Reading a minibinder interface on a CoA-binding protein

The surface this binder covers is a mostly nonpolar patch on a CoA-binding domain-containing protein from Erysipelotrichales. Helices of the target supply a phenylalanine, a leucine and a valine, and neighbouring loops add a proline, a cysteine and an asparagine. The 63-residue minibinder meets them with two helices and the loop in between.

Target sequence: MNAKDILTNYQNFAVIGVTNNHDKFGYKIFQRLKQLNKTVFGISPIYKDIDGITTYSSLSEVNKKIDVAVFVVNPKFGIEYAKECQKLEINHIWLQPGTYDDNLISLIKDTNINYYPNCILVESQDI

Starting binder: SERERRERAIREVARAVKKSAGGRSRRTQVQYLSVSLANKLGLPPAEARRLGEETYDRFVKPQ

The two are predicted to dock like this:
Amino acid sequence: MNAKDILTNYQNFAVIGVTNNHDKFGYKIFQRLKQLNKTVFGISPIYKDIDGITTYSSLSEVNKKIDVAVFVVNPKFGIEYAKECQKLEINHIWLQPGTYDDNLISLIKDTNINYYPNCILVESQDI
Amino acid sequence: SERERRERAIREVARAVKKSAGGRSRRTQVQYLSVSLANKLGLPPAEARRLGEETYDRFVKPQ
């Protein structure tokens, strides 16, 4: 299964690193997935909502099915979210450019979670 | 030809990155180009980074 198949085959996405700053990728990716008619949960320890849509402080707080966790944070923050994905049995992690390093990849490789270094904005342009 | 398919992929990725990440730093746009080109062309990371920098200079940076 390749990265484009993730975008076509799954419905429930969590976006980690959402922001109200419309110029930041966390906002753009949240909106693009909604434009693709996905069920999208925004994860932020800071913002309580994005454009009036309630966000969640953690993946655990969502308390609904999440098929794919999309990482839009620096790798140092990604470590704890990857552990949360494992605990919650979230089987797919999408890694936006600049969100991973060797430590994070090694952690994910020690799990059964599949990961996809790619860009949603590029891969979704022809859907 | 293989060269022509590669050049089309480069231009397609460049357009997508310019549209989605235009106005961001060179470093960020090269990161986006590199990851996308690695996936589209099956490139090792170092080769993808070099191609990403070249693609930025050819098609993405402001004139």

In the binder's first helix, A16 rests on target V122 and A21 on target F25, while S20 touches target L121 and makes a backbone hydrogen bond with target K28. In the loop, R24 lies against target F25 and hydrogen bonds to the backbone of target D23. Along the second helix, T28 meets target F25, Y32 covers target F25, P97 and C119, V35 sits on target P97 and N118, S36 touches target V122, and N39 hydrogen bonds to the backbone of target P117.

All the structures and binding effects described here are computed, and none has been measured. Each mutant is made from the current lead, meaning the best binder so far, and is compared with it.

1. Would swapping the starting binder for the Y32G, V35F mutant improve our hold on the target? No, it is a predicted setback. Glycine removes the ring that covered target F25, P97 and C119, while phenylalanine adds bulk where valine met target P97 and N118. The mutant cannot be placed reliably on the target, so lost packing and crowding are both only possible causes.

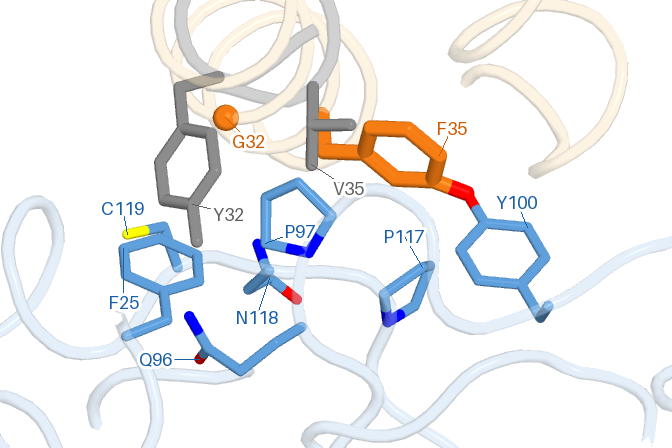
Y32G and V35F near target F25, P97, N118 and C119, with old side chains in gray, new ones in orange and target residues in blue. In every panel, a dashed line is a polar contact in that particular model; the description keeps to bonds found in a majority of the models.

2. Can S20V be regarded as beneficial for engaging the target? Yes, the predicted benefit is large. Valine gives up the backbone hydrogen bond with target K28 but lies against both L121 and V122 of the target. Binder A16, A21 and S36 loosen their contacts, so matching a nonpolar side chain to this greasy spot seems to outweigh several losses. This mutant becomes the current lead.

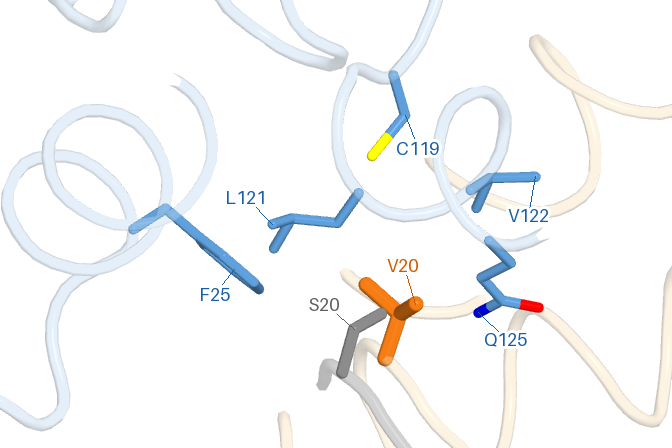
S20V beside target L121, V122 and Q125.

3. Which way does affinity move with Y32H and S36V? Upward, in the prediction. Histidine keeps tyrosine's contacts with target F25, P97 and C119 using a smaller ring, and valine presses on target V122, which serine only grazed. Binder T28 also settles onto target F25, and binder V35 onto target P117. Better nonpolar coverage may explain the gain, though neither mutation is tested alone. Both are carried forward.

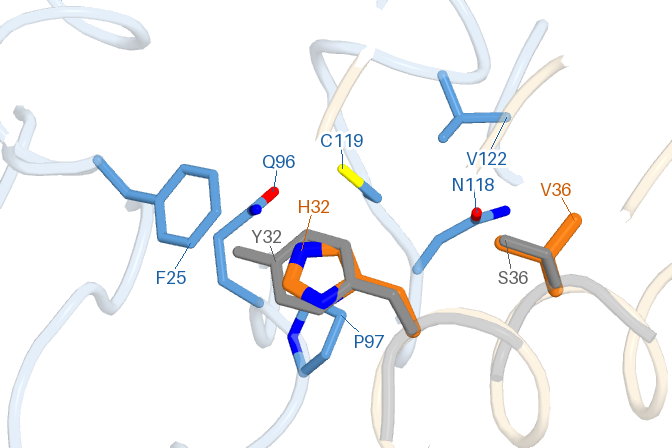
Y32H and S36V with target F25, P97, C119 and V122.

4. Do H32Q and V36T leave the binder holding the target better or worse than the current lead? Far worse, as modelled. Glutamine replaces the ring on target F25, P97 and C119 with a flexible amide, and threonine puts a hydroxyl where valine met target V122. Added polarity plausibly suits this patch poorly, but no dependable bound structure emerges to show it.

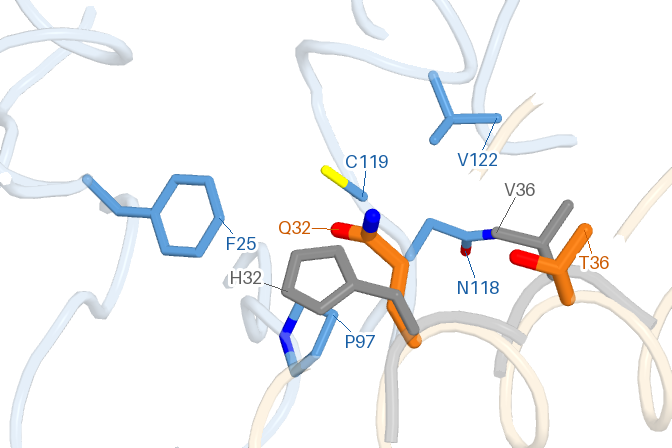
H32Q and V36T with target F25, P97, C119 and V122.

5. What happens to affinity when N39A and K40R enter the second helix? Predicted affinity rises. Alanine loses the hydrogen bond to the backbone of target P117 and only brushes that area. Arginine, however, forms a salt bridge with target E123, whereas lysine had no lasting partner. The charge pair is a likely contributor, although its effect cannot be separated from that of N39A. Both mutations join the current lead.

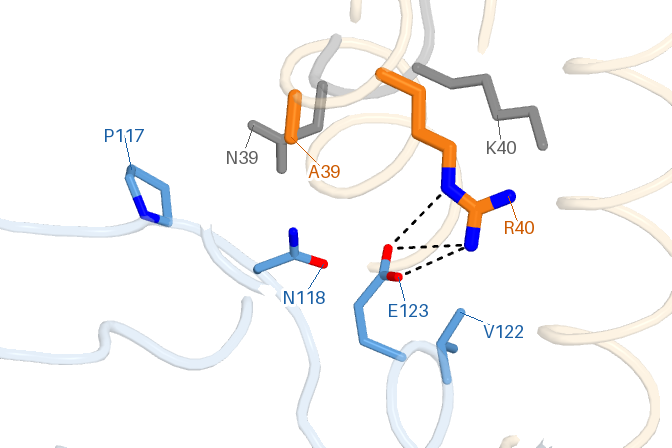
N39A and K40R near target P117, N118 and E123.

6. Does the V17Y, V20I mutant weaken or strengthen the association? It is predicted to weaken it. Tyrosine leans on target V122, which binder V17 hardly reached, but isoleucine lets go of that residue and keeps only target L121. Binder T28 leaves target F25, binder H32 leaves target C119, and binder R40 nears the similarly charged target K4. The extra bulk may shift how the binder sits.

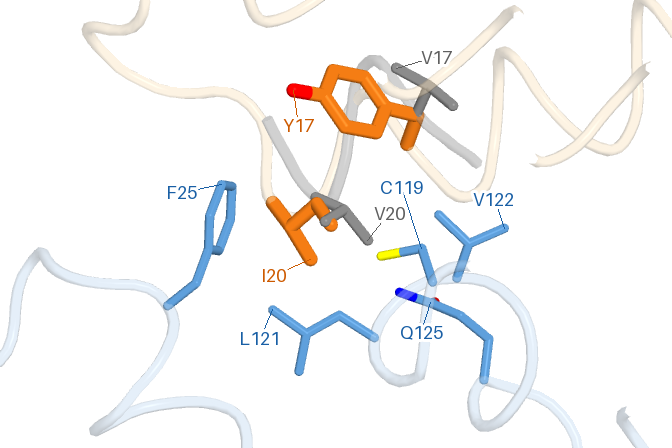
V17Y and V20I beside target L121, V122 and Q125.

7. Would trading the current lead for the Q31M mutant be an improvement? No, it is a large computed setback. Binder Q31, in the second helix, only skims target P97 and G98, and methionine replaces its polar amide with a nonpolar thioether. No trustworthy placement is found for the mutant, and such light contacts do not explain so big a loss.

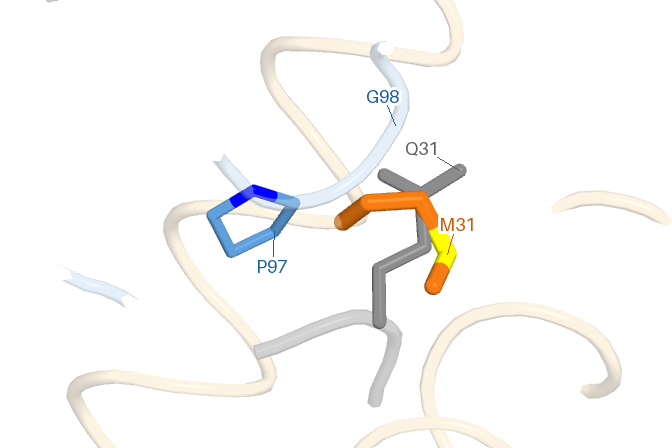
Q31M next to target P97 and G98.

8. Can V17T and R40E be counted as helpful for binding? No, they are predicted to be strongly detrimental. Threonine adds polarity at the fringe of target V122, and glutamate reverses the charge that paired with target E123. Repulsion between the acids is a reasonable guess, but the bound arrangement is uncertain and V17T may share the blame.

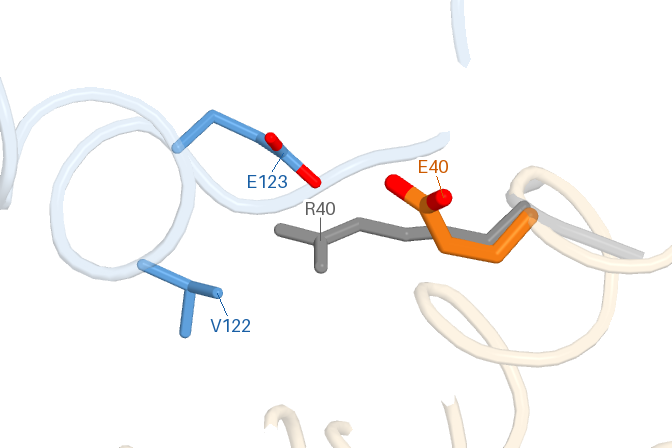
R40E near target V122 and E123, with the mutant laid onto the earlier design's pose.

9. In which direction do A16T and H32W move affinity? Downward, by the calculation. Binder A16 made a backbone hydrogen bond with target Q125, and threonine now rests against target V122 and Q125. Tryptophan keeps histidine's partners and spreads onto target L121 and V122. Meanwhile binder V20 loses target V122 and binder T28 loses target F25, which suggests that the new contacts displace useful ones.

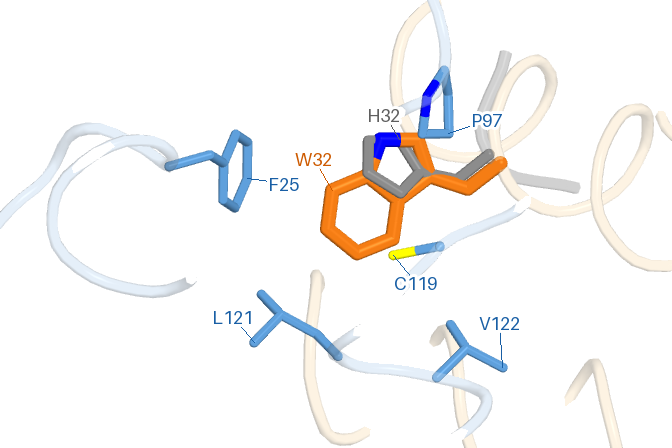
H32W among target F25, P97, C119, L121 and V122.

10. Is binding better or worse with V20L and H32Y? It is expected to be worse. Leucine reaches past target L121 and V122 to Q125, and tyrosine touches the same residues as histidine. However, binder A16 loses its hydrogen bond with target Q125, and binder T28 slips off target F25. Either larger side chain could be disturbing the fit.

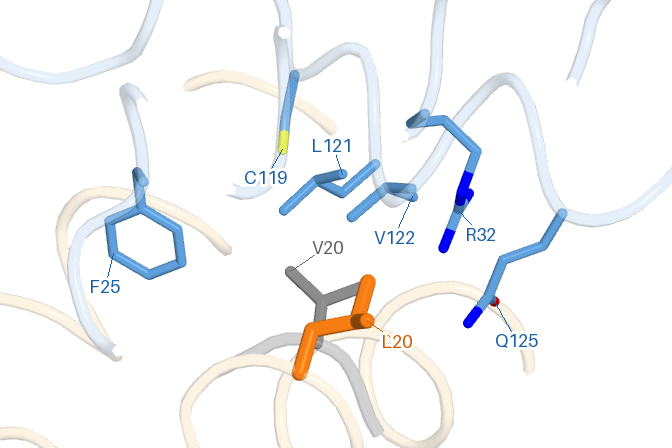
V20L beside target L121, V122 and Q125.

11. What becomes of affinity when R40Y is introduced? Predicted affinity falls. The salt bridge with target E123 disappears, and the uncharged tyrosine finds no stable contact in its place. Because this mutation comes alone, it supports the idea that the arginine's charge pair is useful.

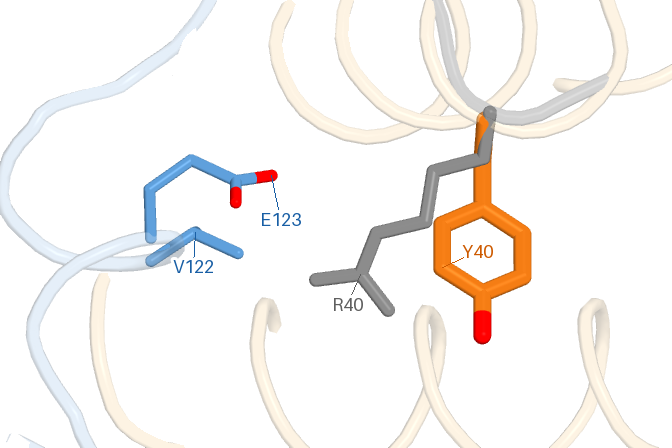
R40Y near target V122 and E123.

12. Do T28F and H32M strengthen or weaken the association? Neither, as modelled. Phenylalanine lies on target F25 just as threonine did. Methionine covers target F25, P97 and C119 and extends to V122, but binder V20 loses that valine and binder A16 loses its hydrogen bond. Gains and losses may cancel, and the current lead stays.

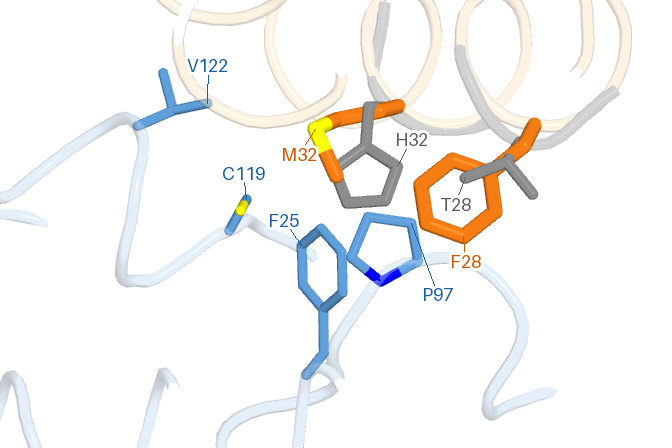
T28F and H32M with target F25, P97, C119 and V122.

13. Would the V20F, H32S mutant improve on the current lead? No, the predicted setback is large. Phenylalanine touches target L121 and Q125 and restores the backbone hydrogen bond with target K28, but misses target V122. Serine keeps only target P97, and binder R24 and T28 also come off target F25. Although binder A21 moves onto that ring, the thinner coverage there may account for part of the loss.

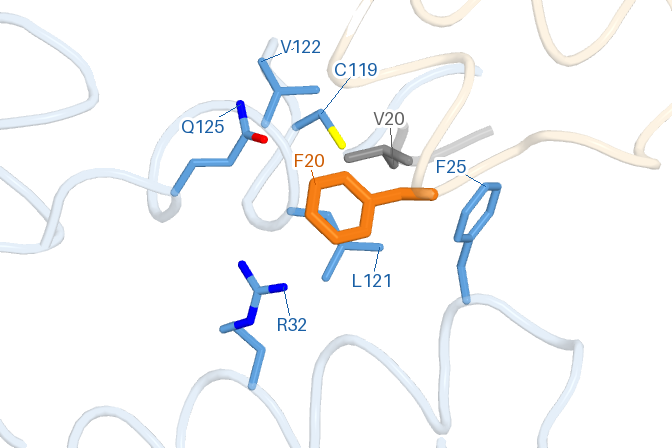
V20F near target F25, L121, V122 and Q125.

14. Are A21I and Q31K beneficial for engaging the target? No, they are computed to be inconsequential. Isoleucine turns a glancing touch on target F25 into real packing, and lysine does the same at target P97. Against this, binder A16 loses its hydrogen bond and binder R40 approaches the positive target K4, perhaps offsetting the gains. Neither mutation is kept.

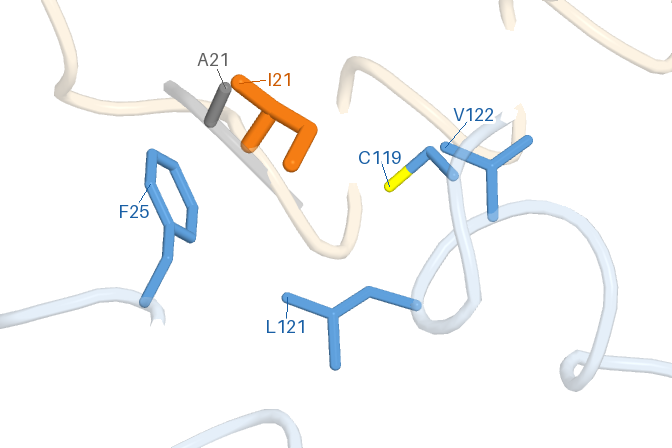
A21I near target F25, C119 and L121.

15. Where does affinity go with R24K in the binder's loop? Predicted affinity stays about where it is. Like arginine, lysine hydrogen bonds to the backbone of target D23, lies along target F25 and sits near the positive target K28. Either long, basic side chain appears able to do the job, and the current lead keeps arginine.

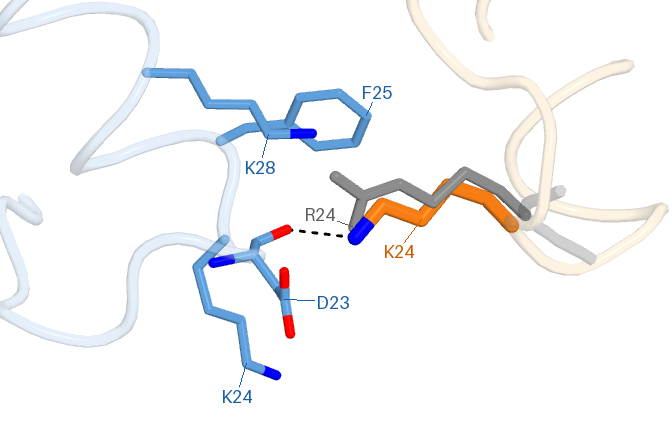
Binder R24K with target D23, F25 and K28.

16. Does H32M alone leave binding better or worse? Neither, as the two are predicted to be about equal. Methionine retains histidine's contacts with target F25, P97 and C119 and adds V122, while binder V20 loses target V122 and binder A16 loses its bond with target Q125. A ring therefore seems unnecessary if the side chain covers the same surface. Histidine stays.

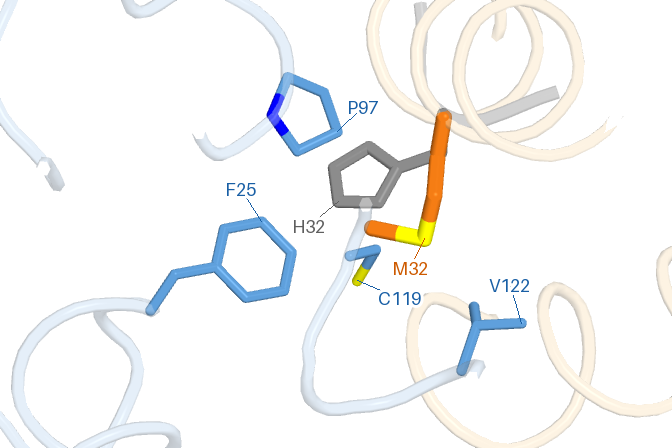
H32M with target F25, P97, C119 and V122.

The best design overall is mutant 5, which carries S20V, Y32H, S36V, N39A and K40R. It is predicted to bind far better than the starting binder, and its interface is modelled with confidence.

Final binder: SERERRERAIREVARAVKKVAGGRSRRTQVQHLSVVLAARLGLPPAEARRLGEETYDRFVKPQ

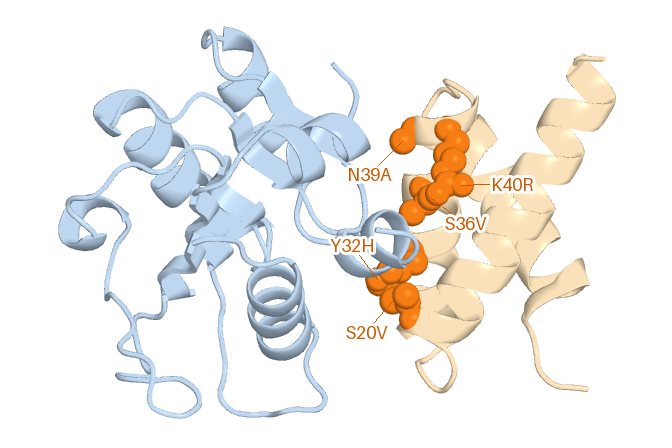
The whole final complex, with the target in pale blue, the binder in pale orange and the side chains that differ from the start as orange spheres.

What, then, does this target want from a binder? The predictions favor compact nonpolar side chains against target L121 and V122. Valine at binder position 20 has the clearest support, and valine at 36 belongs to a successful pair. At position 32 they favor a medium-sized residue, histidine or methionine, that spans target F25, P97 and C119. At position 40 they favor arginine, paired with target E123.

Around these positions, binder V35 covers target P97, P117 and N118, binder T28 rests on target F25, and binder A16 makes a backbone hydrogen bond with target Q125. Arginine or lysine at binder position 24 serves to reach target D23 and F25.

The predictions argue against methionine at binder position 31 and against giving up the positive charge at 40. They also suggest avoiding side chains larger than valine at 20, very small or very bulky ones at 32, and the polar combination of glutamine at 32 with threonine at 36, though these last warnings all come from paired mutations.